Biochemist: The site on this DUF11 domain-containing protein from Flavobacteriaceae mixes oily side chains with charged ones and stretches of loop backbone. How does a small helical binder cover the greasy parts while satisfying the polar groups?

The target sequence: MKRITLVMLVCLATLCSYGQQSLELKIKKSSDLPITAQEHLYLIEITNISNSPKDFTIVTSDQVCNGIAQNKQIHLKRQVLNSQKTQTIESGTVGANSSLDFFVKISRDATTPLGKWNCTEVKVLSGNNNNISNSLIIKSLVPDPQNFN

The starting minibinder, 63 residues long: DSDDIESILKYLIYIKKMLLKIVKKAKSSGGDSEDDKEEIKDLLQQAIQAARQIYNRLKDKLQ

In silico complex, binder last:
Amino acid sequence: MKRITLVMLVCLATLCSYGQQSLELKIKKSSDLPITAQEHLYLIEITNISNSPKDFTIVTSDQVCNGIAQNKQIHLKRQVLNSQKTQTIESGTVGANSSLDFFVKISRDATTPLGKWNCTEVKVLSGNNNNISNSLIIKSLVPDPQNFN
Amino acid sequence: DSDDIESILKYLIYIKKMLLKIVKKAKSSGGDSEDDKEEIKDLLQQAIQAARQIYNRLKDKLQ
Repeated sequence: MKRITLVMLVCLATLCSYGQQSLELKIKKSSDLPITAQEHLYLIEITNISNSPKDFTIVTSDQVCNGIAQNKQIHLKRQVLNSQKTQTIESGTVGANSSLDFFVKISRDATTPLGKWNCTEVKVLSGNNNNISNSLIIKSLVPDPQNFN
Repeated sequence: DSDDIESILKYLIYIKKMLLKIVKKAKSSGGDSEDDKEEIKDLLQQAIQAARQIYNRLKDKLQ
């Protein structure tokens, strides 16, 4: 009896560890603005594939663009917005077997170097700062306006 | 909907420009240098990125 109880407790602990990838991220809709726009919005869908509600924190960071020279890569401004575009958000809760949307806004200004690239990683963390999703990469080009005409 | 067409046209213009620059670079005597090869690679990557944006926009419309 006590050994069976201990085995059950260990099995429950390992099942909790397997919940690391319980949220799926995908780009639901890419930017619908011209390449020349200073801001681009990406609609991200977060899907909870588990049977329990999940709290999450959204993290964005610069990542090296594979196959692009280091001197061709720059930082771009990022902002995470709710699905109504009314508030900056950092976190949320998604119900069991449910989905939730948010936006990532990638932006630049007139001083941003031209002909440069940014790769932005988007992922979510649990309340314990563990990765609980796949990573998404948003690859952005800052075009040189001389290339239109 | 007209904004979608304008956006796609801008991506196509950009692809055309990138391809023209590649042809010009490849025809010049500079097409063999390591710097020229890196520039051609970057121009190709920019063209591919613009094409990917067209594809994603069209795919979203077909759903």

Structural biologist: It starts with two helices against the site. Helix 1 lies along the target's P34, I35, N147 and F148, while helix 2 runs from its K72 past W117 and L141 to D32. Every structure here is computed, and each substitution's effect is inferred from a predicted interface rather than measured.

Biochemist: What happens with Y11→R/K17→L/K21→A/N56→A in the binder?

Structural biologist: Predicted binding stays about level, so the starting design remains the current lead. R11 trades packing on the target's I35 for contacts along D32 to P34, including backbone hydrogen bonds. L17 and A21 give up the target's N147, and A56 meets its D32. The binder shifts, and gains and losses may cancel.

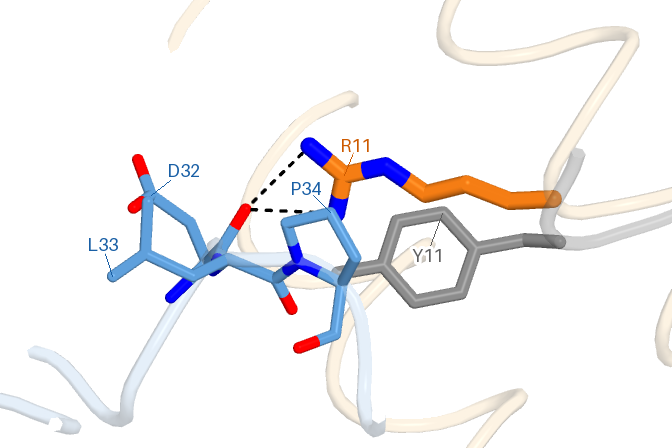
Y11→R near target D32, L33 and P34, with the old binder laid onto the new pose; close-ups show old side chains gray, new ones orange and target residues blue. Throughout, dashed lines are the polar contacts of just the one model drawn; some don't hold up in repeat predictions, and the text doesn't count them.

Biochemist: And S7→W/Y11→L/Y14→M/K17→H, all on helix 1?

Structural biologist: That is predicted to weaken binding. The original residues line the target's L33 to I35 and its tail around N147, with Y14 bridging both. The variant has no reliable placement, so I cannot trace the loss to one substitution.

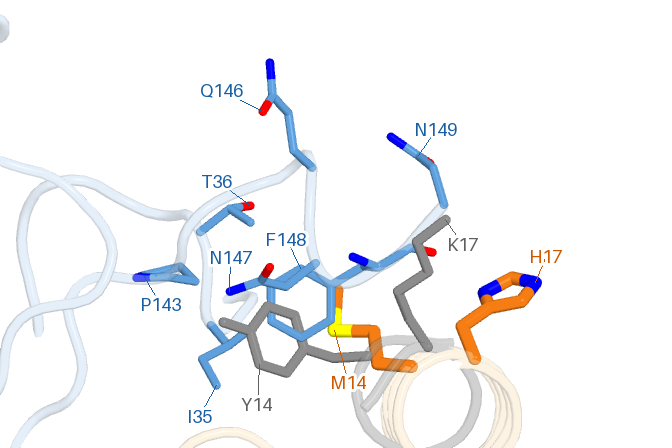
Y14→M and K17→H with target I35, P143, N147 and F148.

Biochemist: What about one substitution on each helix, M18→S/Q46→V?

Structural biologist: Binding is predicted to weaken sharply. In the current lead, M18 rests on the target's N147, and Q46 on its W117 and L141. Both replacements are shorter and may not reach, though the docking is too uncertain to tell.

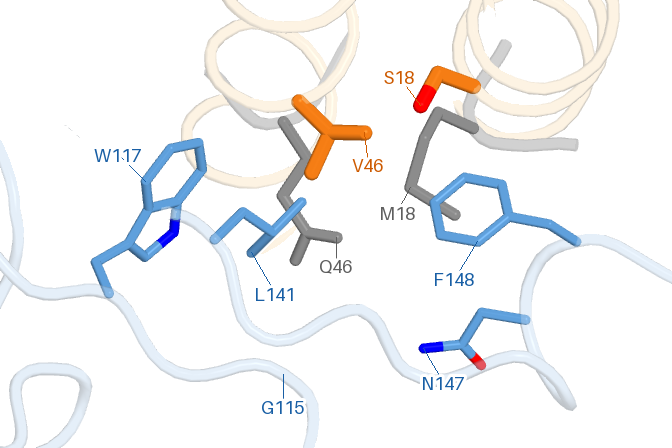
Q46→V and M18→S with target W117, L141 and N147.

Biochemist: How does Y11→K/Y14→M/M18→V/E39→D fare?

Structural biologist: A large loss of binding is predicted, with no trustworthy pose. Helix 1 gives up the aromatic rings that touch the target's I35, and the acid paired with its K72 gets shorter. Y14→M recurs, making it a suspect, but it has company each time.

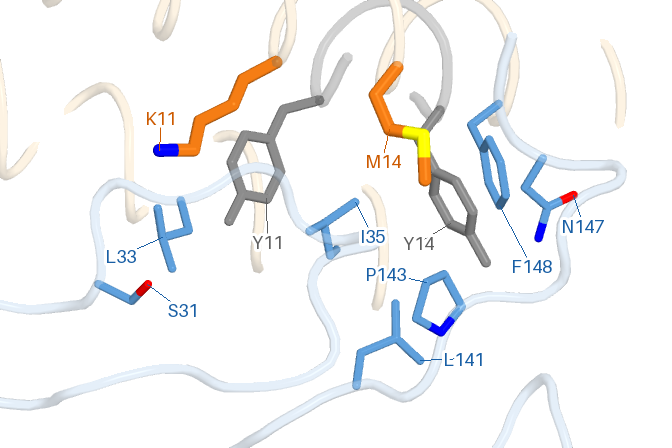
Y14→M and Y11→K with target I35, L141, P143 and F148.

Biochemist: What does S7→D/Q49→F do?

Structural biologist: It is predicted to strengthen binding greatly, and becomes the current lead. On helix 2, Q49 touched the target's W117 and hydrogen-bonded to the K139 backbone. F49 instead spreads across I35, W117, S140 and L141, a largely nonpolar patch suited to a phenyl ring. D7 keeps the target's P34 but loses serine's hydrogen bond to the L33 backbone. The ring is the likelier contributor, though the two arrive together.

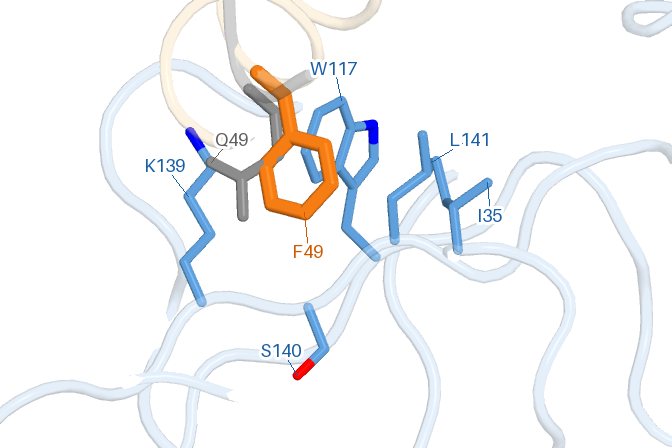
Q49→F with target I35, W117, K139, S140 and L141.

Biochemist: From there, what about I13→V/F49→H?

Structural biologist: The prediction shows little change in binding, and the current lead stays. V13 still touches the target's F148. H49 keeps W117 and L141 while losing I35 and S140, so a smaller, more polar flat ring seems tolerable here.

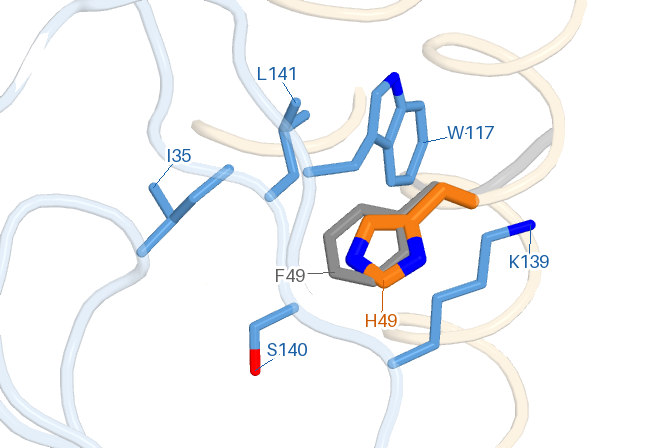
F49→H with target I35, W117, S140 and L141.

Biochemist: And K10→W/Q46→V?

Structural biologist: This pair is predicted to weaken binding severely, leaving no dependable pose. K10 lay against the target's F148, where tryptophan adds considerable bulk. Q46→V has now featured in separate large losses, which suggests that a short, branched side chain serves W117 and L141 poorly.

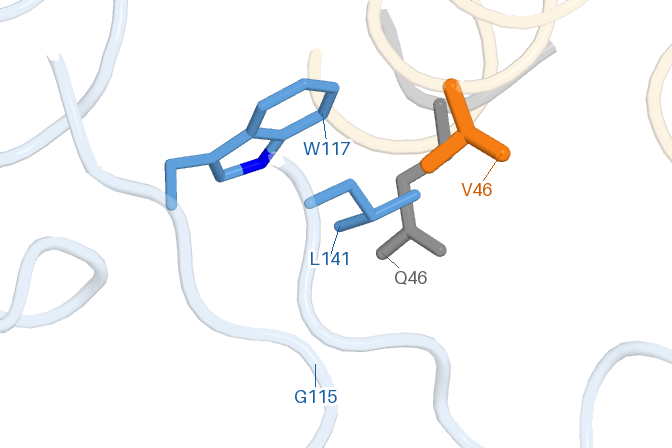
Q46→V with target G115, W117 and L141.

Biochemist: What comes of Y14→L/M18→Y/K41→Q/R57→N?

Structural biologist: Much weaker binding is predicted. L14 touches the target's I35 and F148 but leaves L141, P143 and N147. Y18 stays on N147, Q41 only grazes G67, and N57 loses arginine's hydrogen bonds to the D32 and L33 backbone. The binder moves, and its D7, K10 and I13 lose contacts, so the damage looks widespread.

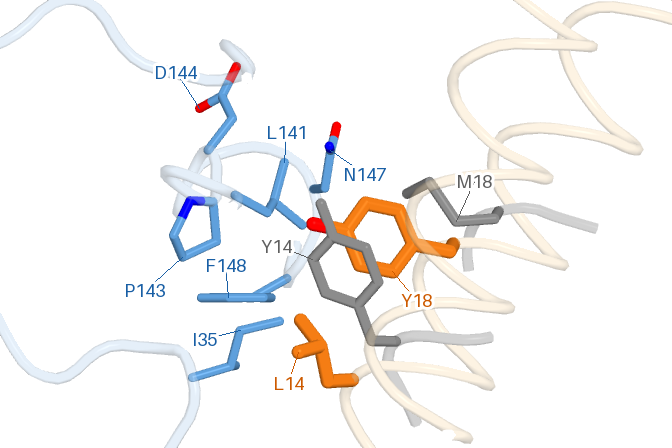
Y14→L and M18→Y with target I35, L141, P143, N147 and F148.

Biochemist: What about leucine at two positions, K10→L/F49→L?

Structural biologist: The step is predicted to weaken binding. L10 still meets the target's F148, while L49 keeps W117 and L141 but not I35 or S140. Histidine lost those same contacts without an evident cost, so they cannot be the whole explanation. A flat ring may matter, or the change at 10 may contribute.

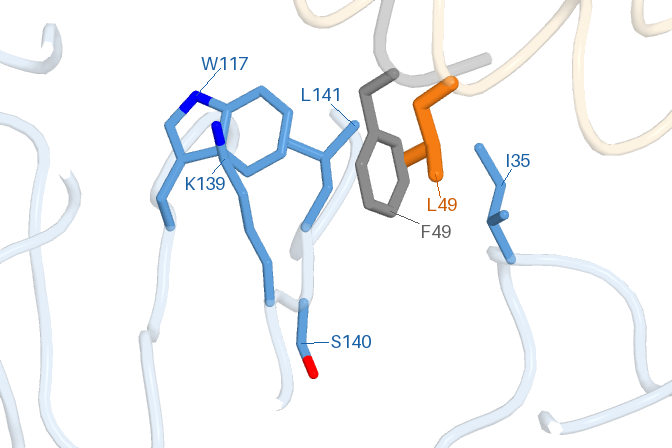
F49→L with target I35, W117, S140 and L141.

Biochemist: How about K21→I/K41→I/Q46→D/F49→Y?

Structural biologist: Predicted binding falls steeply, and the placement becomes uncertain. I21 cannot make lysine's side-chain hydrogen bond to the target's N147, while K41 had no stable partner to lose. Aspartate and tyrosine bring a charge and a hydroxyl to positions facing W117 and L141. Burying either could be costly, but neither is tested alone.

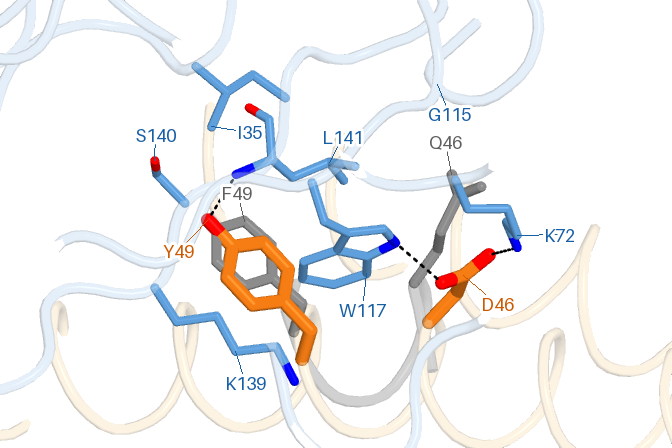
F49→Y and Q46→D with target I35, W117 and L141.

Biochemist: What follows from Y11→H/N56→R/R57→M/D60→R?

Structural biologist: Binding is predicted to strengthen substantially, making this the current lead. H11 keeps the target's I35, adds P34 and hydrogen-bonds to the I35 backbone. Near the end of helix 2, R56 lies against S30 and D32, and M57 trades arginine's backbone hydrogen bonds for nonpolar contact with L33 and P34. R60 replaces a barely engaged acid, forming a salt bridge with the target's D32 and a hydrogen bond to its backbone. Charge and shape both seem better matched to this loop, though the credit belongs to the set.

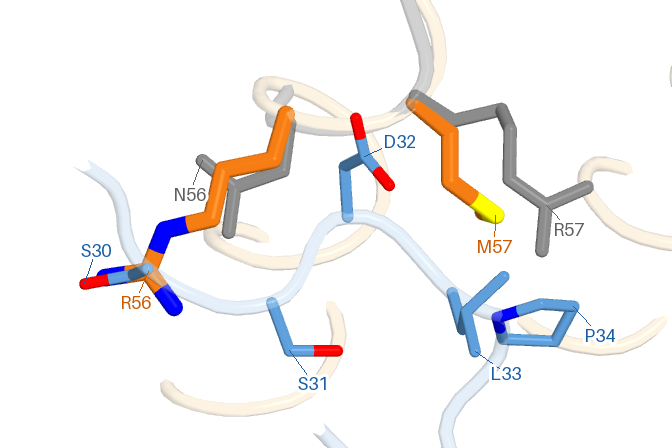
R57→M and N56→R with target S30, D32, L33 and P34, the old binder laid onto the new pose.

Biochemist: And F49→W/Q53→R on that design?

Structural biologist: Those are predicted to weaken binding greatly. W49 retains the target's I35, W117 and L141 but loses S140. R53 keeps glutamine's hydrogen bond to the L33 backbone and drops the one to S31. The binder's H11 and Y14 also lose contacts with the target's loop, so the extra bulk may be nudging helix 1 away.

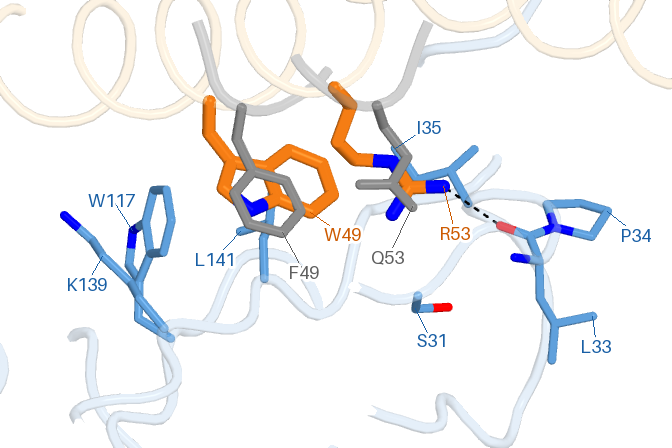
F49→W and Q53→R with target S31, L33, I35, W117 and L141.

Biochemist: What does Y14→R/R56→M bring?

Structural biologist: A major drop in predicted binding. M56 preserves the contacts with the target's S30 and D32, although without the positive charge. R14 keeps only F148, abandoning I35, P143 and N147. A flexible, charged chain probably substitutes poorly for a ring among these mostly nonpolar neighbours.

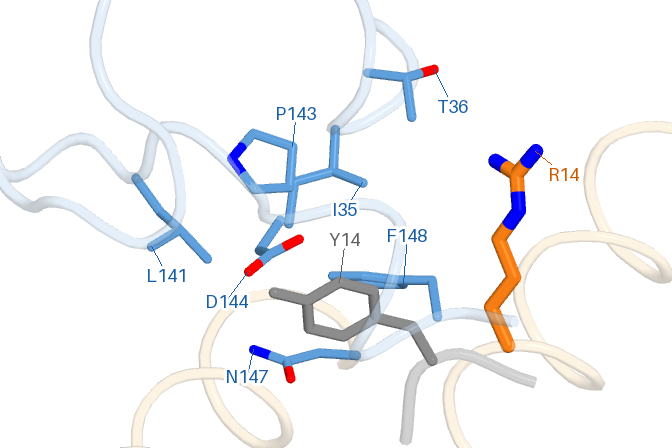
Y14→R with target I35, P143, N147 and F148.

Biochemist: And Y14→L/K21→S/Q45→I/F49→V?

Structural biologist: Binding is expected to be far weaker. L14 holds only the target's F148, and V49 only W117 and L141. I45 loses glutamine's hydrogen bonds to K139 and the G67 backbone, though S21 finds the N147 backbone. With both rings gone, hydrophobicity alone appears insufficient.

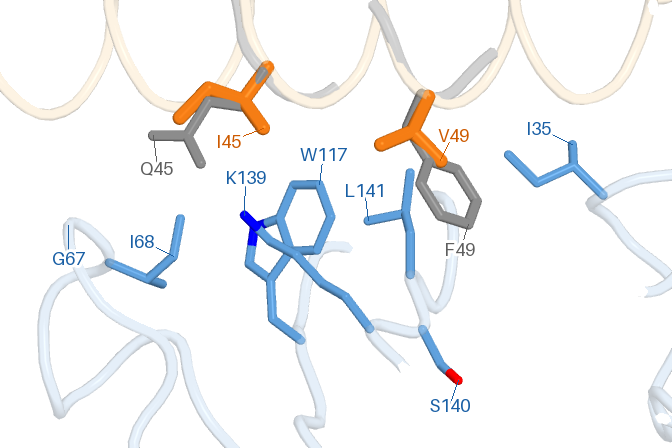
F49→V and Q45→I with target I35, G67, W117, K139 and L141.

Biochemist: What happens with Y14→K/E38→L/K41→E/R60→K?

Structural biologist: The set is predicted to weaken binding considerably. K14, like arginine, retains just the target's F148. L38 has no lasting partner, and E41 loses lysine's contact with G67. K60 keeps the D32 salt bridge but not the backbone hydrogen bond. The familiar retreat at 14 plausibly contributes.

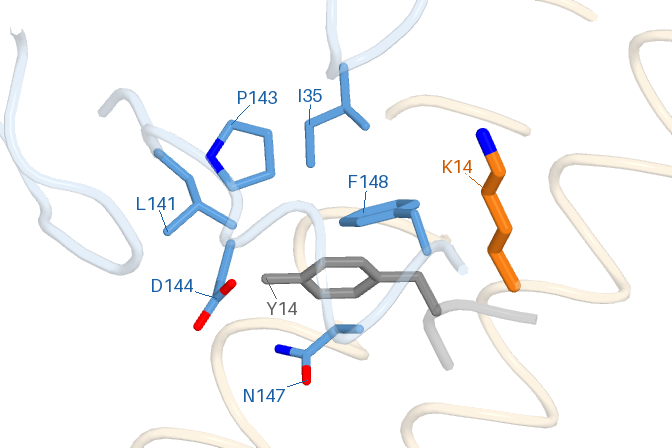
Y14→K with target I35, P143, N147 and F148.

Biochemist: How does Y14→F/I22→A/Q45→N/K61→A turn out?

Structural biologist: It is predicted to strengthen binding, and takes over as the current lead. F14 keeps the target's P143, N147 and F148 and exchanges I35 for L141, suggesting that the ring matters more than tyrosine's hydroxyl. N45 stays on I68 and W117 without glutamine's hydrogen bonds. Positions 22 and 61 make no stable target contact before or after. The contacts do not single out a cause for the gain.

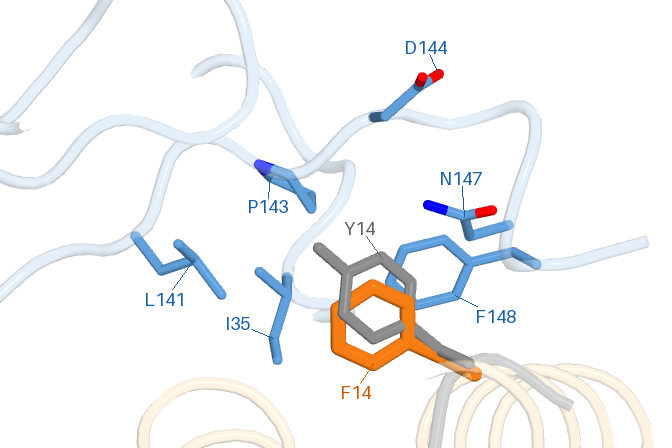
Y14→F with target I35, L141, P143, N147 and F148.

Biochemist: What about L9→I/K37→L/E39→D/N45→Q?

Structural biologist: Predicted binding is essentially unchanged, so the current lead stands. Positions 9 and 37 do not engage the target, and D39 preserves the salt bridge to its K72. Q45 regains the G67 backbone hydrogen bond but leaves I68. Either amide seems acceptable there.

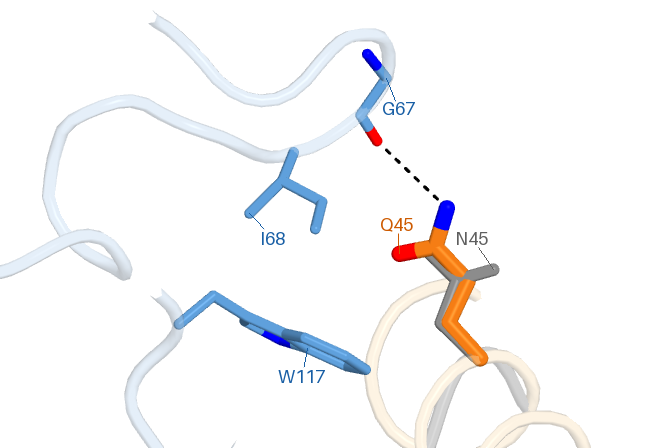
N45→Q with target G67, I68 and W117.

Biochemist: And F49→A/A50→W?

Structural biologist: That is predicted to weaken binding drastically. A49 touches the target's W117 and L141 but gives up I35, K139 and S140. Where A50 only brushed I35, W50 reaches I35 and P143, while the binder's F14 loses P143. The new ring may crowd F14 without replacing the one removed.

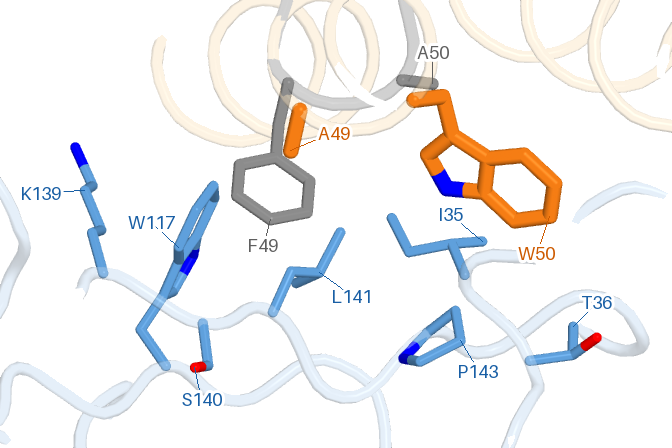
F49→A and A50→W with target I35, W117, L141 and P143.

Biochemist: Which design comes out best overall?

Structural biologist: The one that accumulates S7→D/Q49→F, then Y11→H/N56→R/R57→M/D60→R, then Y14→F/I22→A/Q45→N/K61→A. Its interface is modelled with confidence, and it is predicted to bind far more strongly than the start.

Its sequence: DSDDIEDILKHLIFIKKMLLKAVKKAKSSGGDSEDDKEEIKDLLNQAIFAARQIYRMLKRALQ

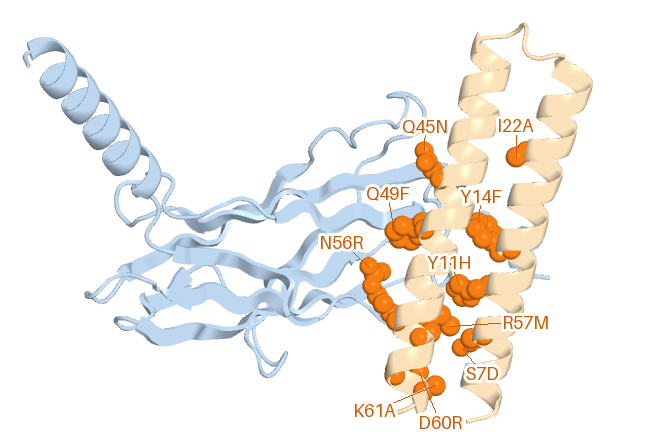
The whole final complex, with the target pale blue, the binder pale orange and side chains that differ from the start as orange spheres.

Biochemist: So what does this target want from a binder?

Structural biologist: The predictions favor rings at binder positions 14 and 49. Phenylalanine at 14 lies among the target's L141, P143, N147 and F148. At 49 it spans I35, W117 and L141, with histidine a tolerated alternative. Beside it, they favor keeping Q46 on W117 and L141.

Along the target's S30 to I35 loop, they favor H11 and Q53 for backbone hydrogen bonds, M57 for nonpolar packing, and arginines at 56 and 60 near D32. The best design also keeps acids at 39 and 42 against the target's K72, an amide at 45, and K17, M18 and K21 along its N147.

The predictions argue against aliphatic or charged residues at 14, aliphatic ones at 49, valine or aspartate at 46, and tryptophan at 49 or 50. Since every substitution comes with others, the preferences that recur across steps, at 14, 46 and 49, deserve the most weight.